Interviewer: The target is a BppU N-terminal domain-containing protein, with this sequence: MSSFKVPLKIDQGGTFQKVVTWKAGTPATPVDLTGCSALAHIRAKISSPTTLLELSTSDGTITLGDDAGTVTIAIDAETTAAITWTQAVYDLEIYFPDGTVRRLLSGTVTVSPEVTRD

The starting minibinder is: DDEEEIREAFYDAIESFLEELEESDLSSYGLEIKFYRDPDGSYYGIARFKNDPDRYVKLEFDGNGLTIEYNP

The predicted pose of the binder on its target:
């Protein structure tokens, strides 16, 4: 399965949240993500050795909704305010308890600079 | 433009959906592709075979989130 292209548009200094619901089967039902973990790297380019941001279930920036099939990406305002780059790429992988790894999401990350400042 | 980016994401999903089908599946005529916007601003995209409607891909963008139904 190829990943789904989902652009992320972050407003610098604002809270960012994106919710993706994954359904499959006949009839279509939420994919059970119970016991799964997730990891996403944001990099300037695919080949870049340096990670600009890491998002994960372990640090709470990614939350999985178990039998609801949801993947929530949440980045707080303090973190987005500190972003110094304006364009990047990312992918997001789901790790299943049976060892299966699925790259669910990929795309561009664009950061809109804030104009209003303290 | 959000609409153009959403439309591209849908056509990429169609491409992935078709790549997972066997050639015998691809001989089926009757693939319906619809992409439209509701009055509330949500976007819907679906690709489905008329003769095998359980095999489809659907994306729904509702401003706050994305719902993916993926049944190749």
């Amino acid at each position: 399965m190829s990943s789904f292209k989902v652009p992320l548009k972050i407003d610098q200094g604002g809270t960012f949240q994106k919710v993706v619901t994954w359904k499959a089967g006949t009839p279509a039902t939420p994919v059970d993500l119970t016991g799964c973990s997730a990891l996403a790297h944001i990099r300037a380019k695919i080949s870049s050795p340096t990670t600009l941001l890491e998002l994960s279930t372990s640090d709470g920036t990614i939350t999985l909704g178990d039998d609801a099939g949801t993947v929530t990406i949440a980045i707080d305002a303090e973190t987005t305010a500190a972003i110094t780059w304006t364009q990047a790429v990312y992918d997001l992988e789901i790790y299943f308890p049976d060892g299966t790894v699925r790259r669910l999401l990929s795309g561009t990350v664009t950061v809109s600079p804030e104009v209003t400042r303290d | 433009d959000d609409e153009e980016e959403i439309r591209e994401a849908f056509y990429d999903a169609i491409e992935s959906f078709l790549e997972e089908l066997e050639e015998s599946d691809l001989s089926s005529y009757g693939l319906e592709i619809k992409f439209y916007r509701d009055p509330d601003g949500s976007y819907y995209g679906i690709a489905r075979f008329k003769n095998d409607p359980d095999r489809y891909v659907k994306l729904e963008f509702d401003g706050n989130g994305l719902t993916i139904e993926y049944n190749p």

Designer: All structures and effects on binding here are computed predictions rather than measurements.

Interviewer: The first step is E22G, in a binder loop. What happens?

Designer: It is predicted to boost binding. Neither Glu22 nor Gly22 keeps a steady contact with the target. Elsewhere, binder Glu8 gains a salt bridge to target Lys5, while binder Glu20 loses a hydrogen bond to the backbone of target Met1. Glycine's flexibility may help indirectly. This becomes the current lead.

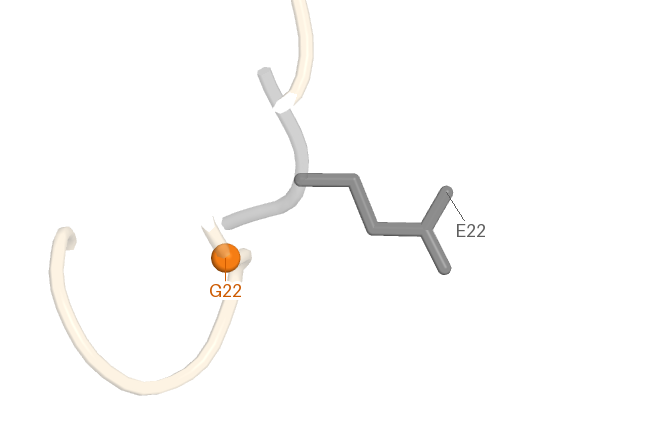
E22G, with no target residue near enough to draw; close-ups show old side chains in gray, new ones in orange and target residues in blue. Dashes in these pictures mark polar contacts in a single prediction; the text goes by what most predictions agree on, which may be fewer bonds.

Interviewer: What about E20Q, in the first helix?

Designer: Computed binding goes down sharply, so the edit is dropped. Glu20 rests against target Met1, whereas Gln20 only grazes Met1 and Ser2. The side chains are similar in size, suggesting that negative charge matters here, perhaps because the target's positive amino terminus is nearby.

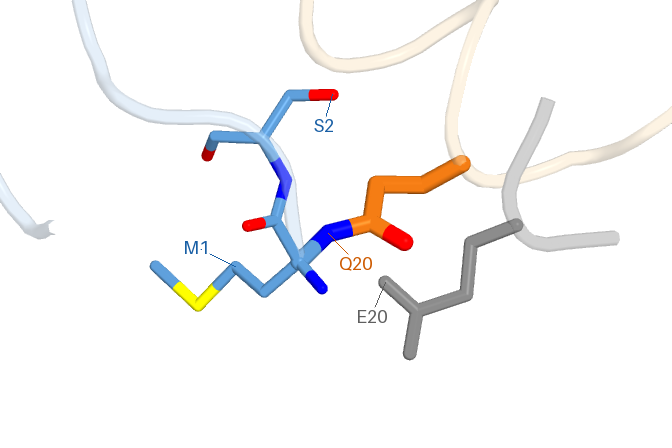
E20Q beside target Met1 and Ser2.

Interviewer: And A9S+S16N, along the same helix?

Designer: The pair is expected to make a stronger binder. Both positions previously just brushed the target. Now Ser9 hydrogen-bonds to the backbone of target Lys5, while Asn16 meets target Ser2 and bonds to the backbone of Ser3. Binder Asn64 also gains a bond to target Gln17's backbone, though the Glu8 salt bridge goes. Small polar groups plausibly suit this exposed backbone, but neither edit can be credited alone. Both join the current lead.

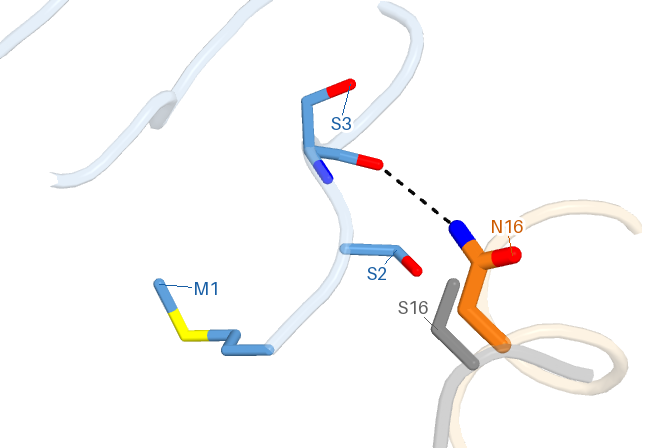
S16N near target Met1, Ser2 and Ser3.

Interviewer: How does L66Y+Y70V fare, in the fourth strand?

Designer: It is far less likely to bind, by the model, and is discarded. Tyr66 retains leucine's contacts with target Val6 and Val20, and the backbone pairing with Val19 and Thr21. Val70 still reaches target Phe4 but, unlike tyrosine, misses Met1. Binder Asn64 loses its bonds to target Gln17 and Val19. Crowding at 66 or the missing ring at 70 could be responsible.

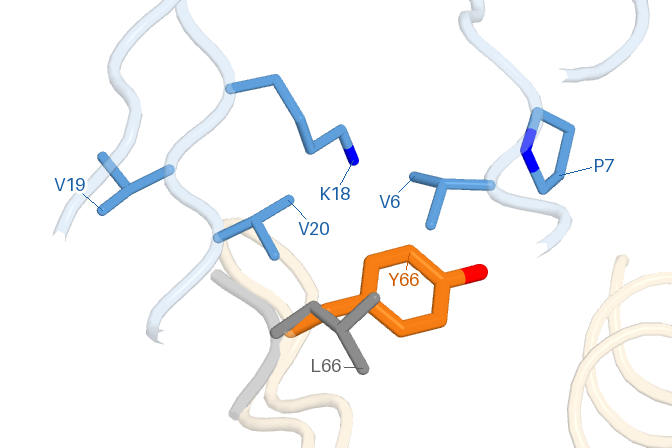
L66Y among target Val6, Pro7, Lys18, Val19 and Val20.

Interviewer: Next comes E5D+D12Y+Y44V+L66V, spanning helix and strands.

Designer: Computed binding goes up, and this set is carried into the current lead. Asp5 keeps the salt bridge to target Lys9 but gives up touching Pro7. Tyr12 lies against target Lys5 without aspartate's salt bridge, and binder Glu8 supplies one instead. Val66, a good strand former, preserves the backbone pairing while losing contact with target Val6 and Val20. Position 44, in the second strand, has no steady target contact either way. Which edit helps is unresolved.

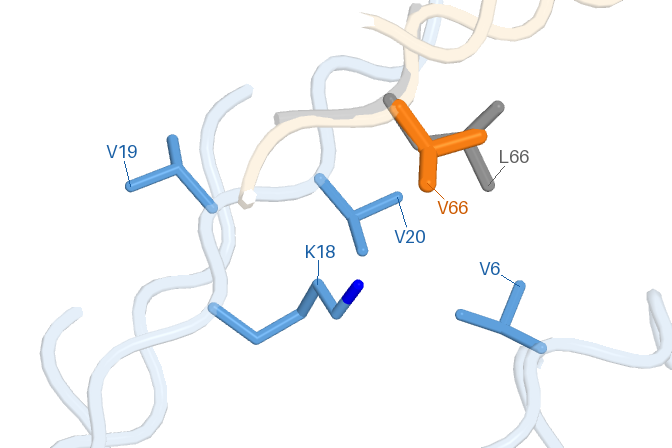
L66V with target Val6, Lys18, Val19 and Val20.

Interviewer: What does Y56F do, in the third strand?

Designer: Predicted binding is essentially unchanged, and Tyr56 stays. Tyrosine skims target Ala28, and phenylalanine skims Gly25 and Ala28, so the hydroxyl seems to contribute little.

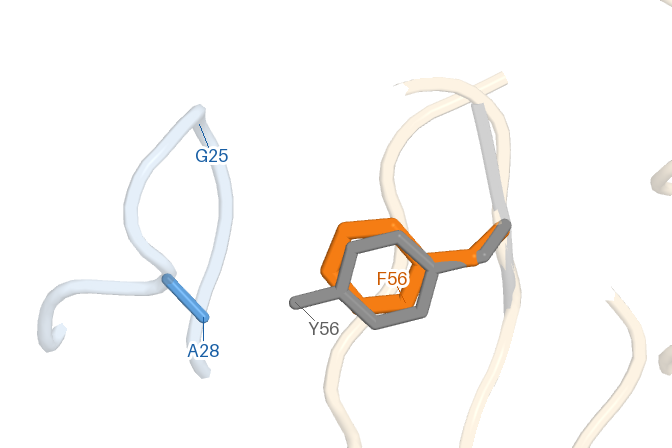
Y56F near target Gly25 and Ala28.

Interviewer: Suppose we take D2E+E8A+E20Q+E69D?

Designer: That is expected to be a weaker binder, so it is set aside. In the helix, Glu2 loses the salt bridge to target Lys9 and Ala8 loses the one to Lys5, although Gln20 still contacts Met1. In the strand, the shorter Asp69 keeps target Lys23 but no longer reaches Ala28. Lost charge pairing may contribute, and E20Q was already unfavorable alone.

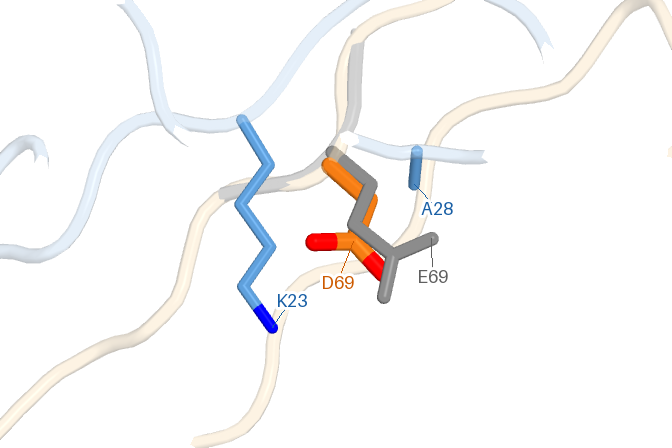
E69D beside target Lys23 and Ala28.

Interviewer: And E8Q+Y70F?

Designer: Computed binding holds about level, leaving the current lead in place. Gln8 gives up the salt bridge to target Lys5, while the helix's hydrogen bonds around target Met1, Ser2 and Ser3 rearrange. Phe70 keeps tyrosine's contacts with target Met1 and Phe4. I infer that the ring matters more than its hydroxyl.

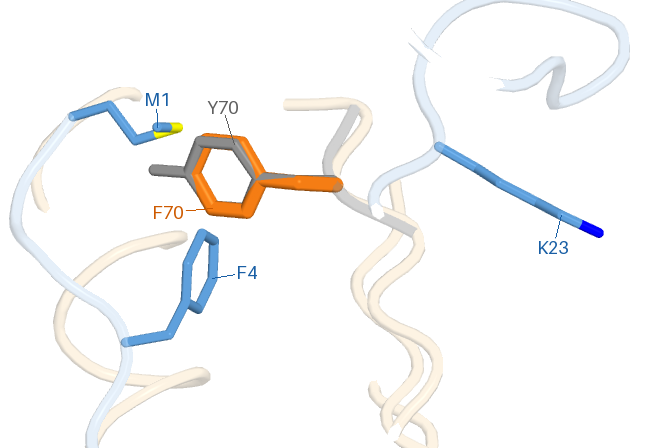
Y70F with target Met1, Phe4 and Lys23.

Interviewer: What comes of Y12N+G65S?

Designer: It is about as likely to bind, by the model, and is not adopted. Asn12 touches target Lys5 as tyrosine did, adding a hydrogen bond to its backbone. Ser65, in the fourth strand, only brushes target Val19, like glycine. Position 12 apparently can do without a ring.

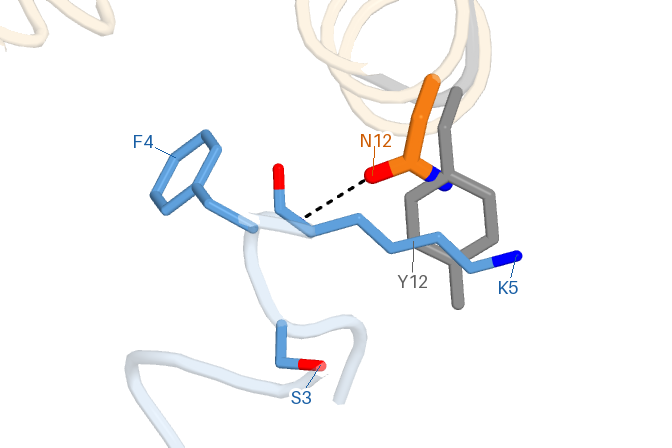
Y12N near target Ser3, Phe4 and Lys5.

Interviewer: How about S9L+N71H?

Designer: This is predicted to diminish binding greatly, and we keep neither edit. In the current lead, Ser9 and Asn71 hydrogen-bond to the backbones of target Lys5 and Gly25, respectively. The variant has no reliable placement, so its contacts can't be read. Leucine may be too bulky so close to the target backbone, but histidine could equally be responsible.

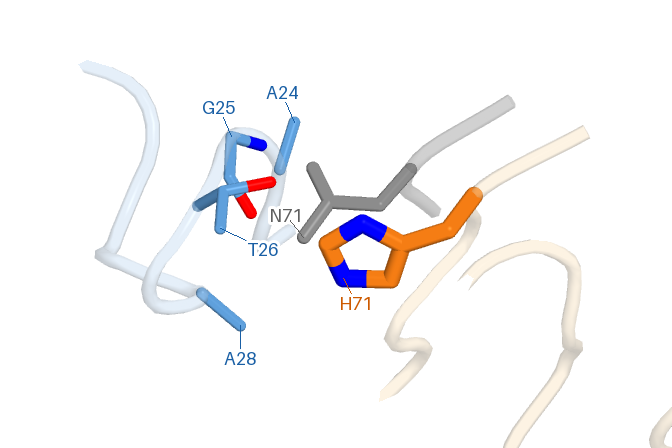
N71H with target Ala24, Gly25, Thr26 and Ala28.

Interviewer: What happens with Y12D+E69P?

Designer: Computed binding drops steeply, and the pair is rejected. Tyr12 lay against target Lys5, and Glu69 against Lys23 and Ala28, but the new complex is too uncertain to interpret. Aspartate occupied position 12 in earlier leads, so I suspect proline, which lacks a backbone amide hydrogen and tends to distort strands.

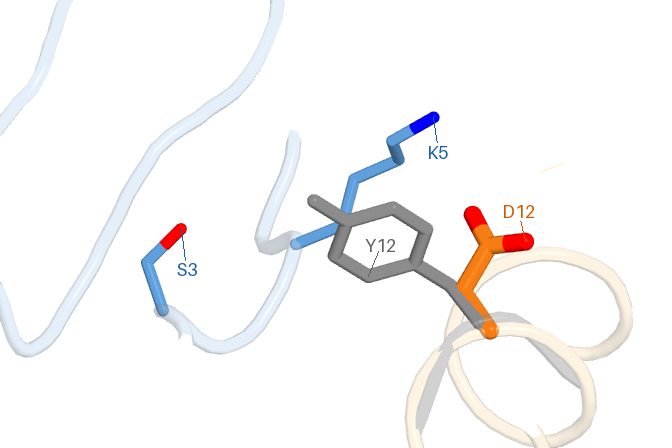
Y12D near target Ser3 and Lys5, with the variant laid onto the earlier design's pose.

Interviewer: And N64K, in the loop before the fourth strand?

Designer: The model predicts much the same binding, so Asn64 remains. Lysine loses the hydrogen bond to target Gln17 but keeps the backbone pairing with Val19. Binder Val66 gains contact with target Val6 and Val20, possibly compensating.

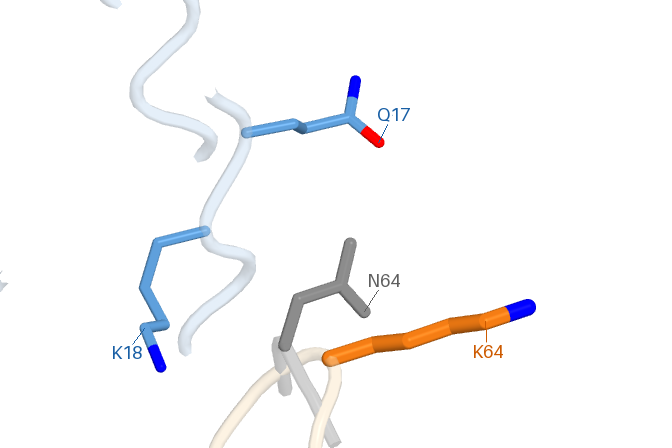
N64K beside target Gln17 and Lys18.

Interviewer: Where does D1S+N16M take us?

Designer: To a binder expected to be about as strong, so the current lead stands. Position 1 hardly reaches target Lys9 either way. Met16 trades the hydrogen bond to target Ser3 for contact along Ser2, Ser3 and Phe4, while binder Tyr70 loses target Met1. Broader packing may substitute for the polar bond.

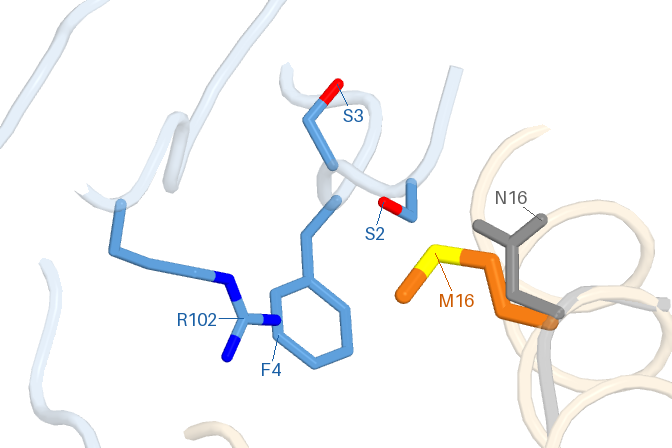
N16M with target Ser2, Ser3, Phe4 and Arg102.

Interviewer: What about Y12Q+N16H+Y56W+E69W?

Designer: Expect a much weaker binder, which is not carried forward. Gln12 and His16 preserve their predecessors' contacts. Trp56 now presses against target Ala28, while Trp69 keeps Lys23 but loses Ala28, and binder Tyr70 loses target Met1. The tryptophans might crowd this end of the sheet, but the contacts don't explain so large a drop.

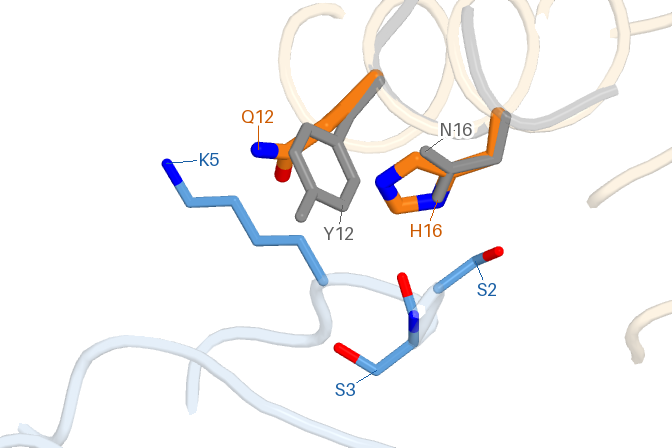
N16H and Y12Q near target Ser2, Ser3 and Lys5.

Interviewer: And G65L+E69H, both in the fourth strand?

Designer: Computed binding barely moves, and neither is kept. Leu65 makes fuller contact with target Val19 than glycine did. His69 retains target Lys23 without Ala28, and binder Thr67 loses its side-chain contact with target Thr21. Gains and losses may cancel, and an acid at 69 appears dispensable in this pairing.

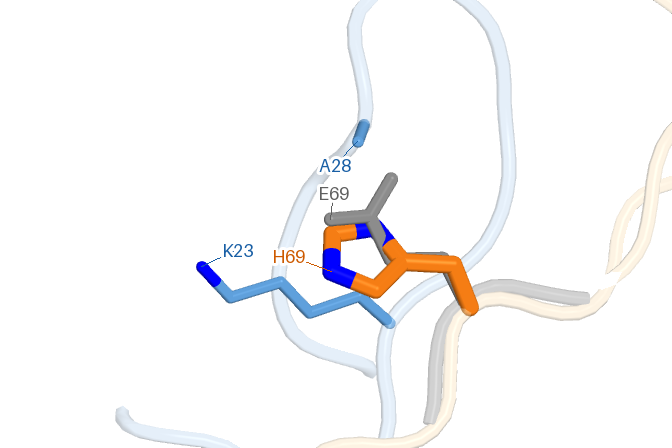
E69H beside target Lys23 and Ala28.

Interviewer: How does Y12H+N64E+E69A+Y70L do?

Designer: By the model, it is much less likely to bind, so it is discarded. The original residues contacted target Lys5, Gln17, Val19, Lys23, Ala28, Met1 and Phe4, and no dependable arrangement emerges for their replacements. Losing the ring at 70 is a suspect, as with Y70V, though neither step isolates it.

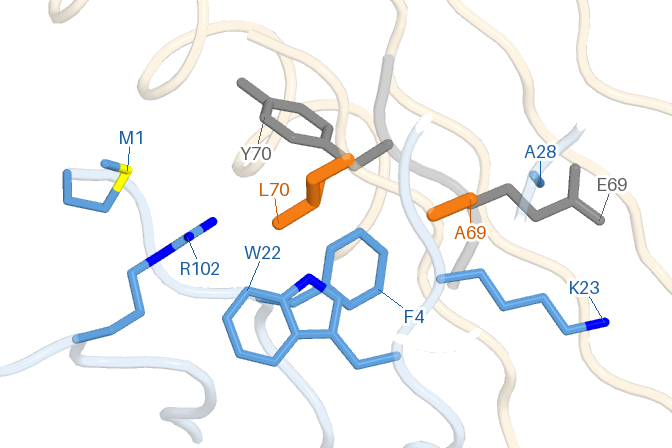
Y70L and E69A with target Met1, Phe4, Trp22, Lys23, Ala28 and Arg102.

Interviewer: What does N64H do?

Designer: It leaves predicted binding about where it was, and the current lead stays. Like lysine, histidine drops the bond to target Gln17 and preserves the pairing with Val19, which needs only backbone atoms. Binder Val66 picks up target Val6.

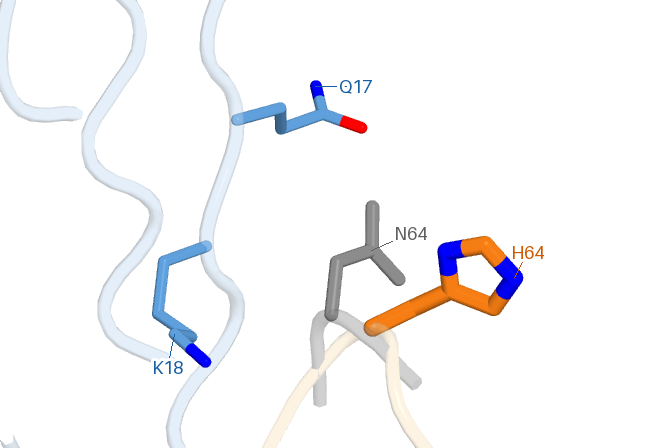
N64H near target Gln17 and Lys18.

Interviewer: And S9A+T67I?

Designer: No real change in binding is predicted, so we retain Ser9 and Thr67. Ala9 still touches target Lys5 without the hydrogen bond. Ile67 keeps target Lys23 but loses Thr21, and binder Ala13 loses target Phe4. Smallness may matter more at 9 than the hydroxyl.

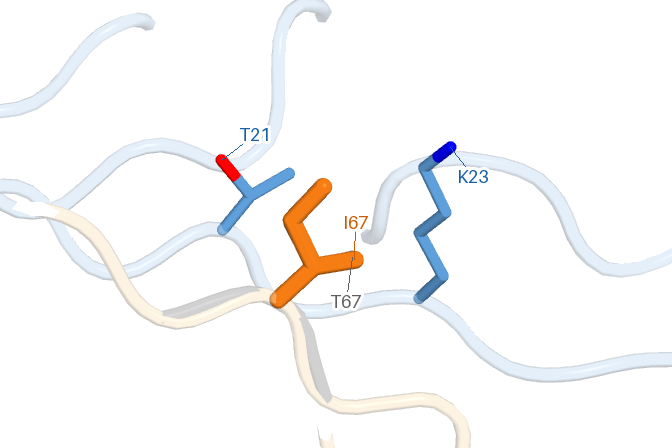
T67I beside target Thr21 and Lys23.

Interviewer: What about E8R+N16D+G63L+N64R?

Designer: It is expected to bind about equally well and is not adopted. Arg8 loses the salt bridge to target Lys5, and Asp16 keeps Ser2 without bonding to Ser3. In the loop, Leu63 lacks glycine's faint contact with target Lys18, while Arg64 loses Gln17 but still pairs with Val19. The lost interactions seem dispensable, or are offset by binder Val66 meeting target Val6 and Val20.

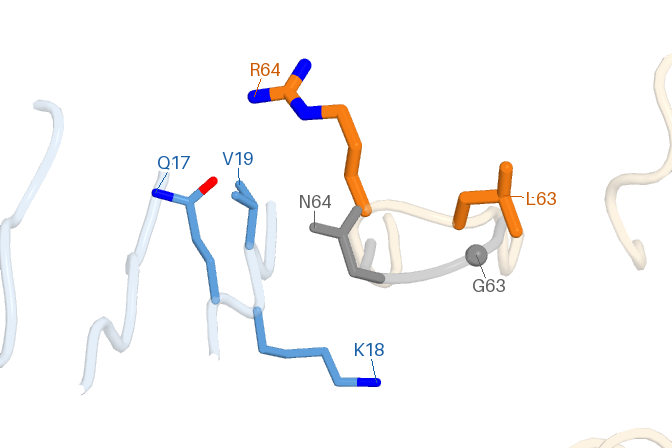
N64R and G63L with target Gln17, Lys18 and Val19.

Interviewer: Which design comes out best overall?

Designer: The one carrying E5D+A9S+D12Y+S16N+E22G+Y44V+L66V. It is expected to be a far stronger binder than the start, with a confidently modelled interface. Its sequence is: DDEEDIRESFYYAIENFLEELGESDLSSYGLEIKFYRDPDGSYVGIARFKNDPDRYVKLEFDGNGVTIEYNP

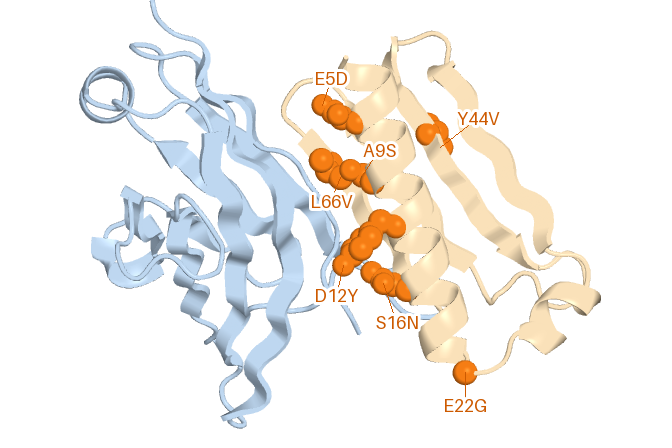
The final complex, with the target pale blue, the binder pale orange and side chains that differ from the start as orange spheres.

Interviewer: So what does this target want from a binder?

Designer: The predictions favor a strand that pairs with its backbone, alongside a helix covering its amino-terminal segment. Binder residues 64, 66, 68 and 70 pair with target Val19, Thr21 and Lys23. The favored side chains are valine at 66, isoleucine at 68 against target Phe4 and Val20, and an aromatic ring at 70 against Met1 and Phe4. Binder Asn71 bonds to target Gly25.

In the helix, they favor glutamate at 20 near target Met1, a small residue at 9, and aspartates at 2 and 5 facing target Lys9, with glycine in the loop at 22. Binder positions 8, 12, 16 and 64 each accept several chemistries.

The clearest thing to avoid is glutamine at 20. Bulk at 9, tyrosine at 66, proline or tryptophan at 69, a nonaromatic residue at 70 and histidine at 71 also look unfavorable, although each appears only alongside other edits.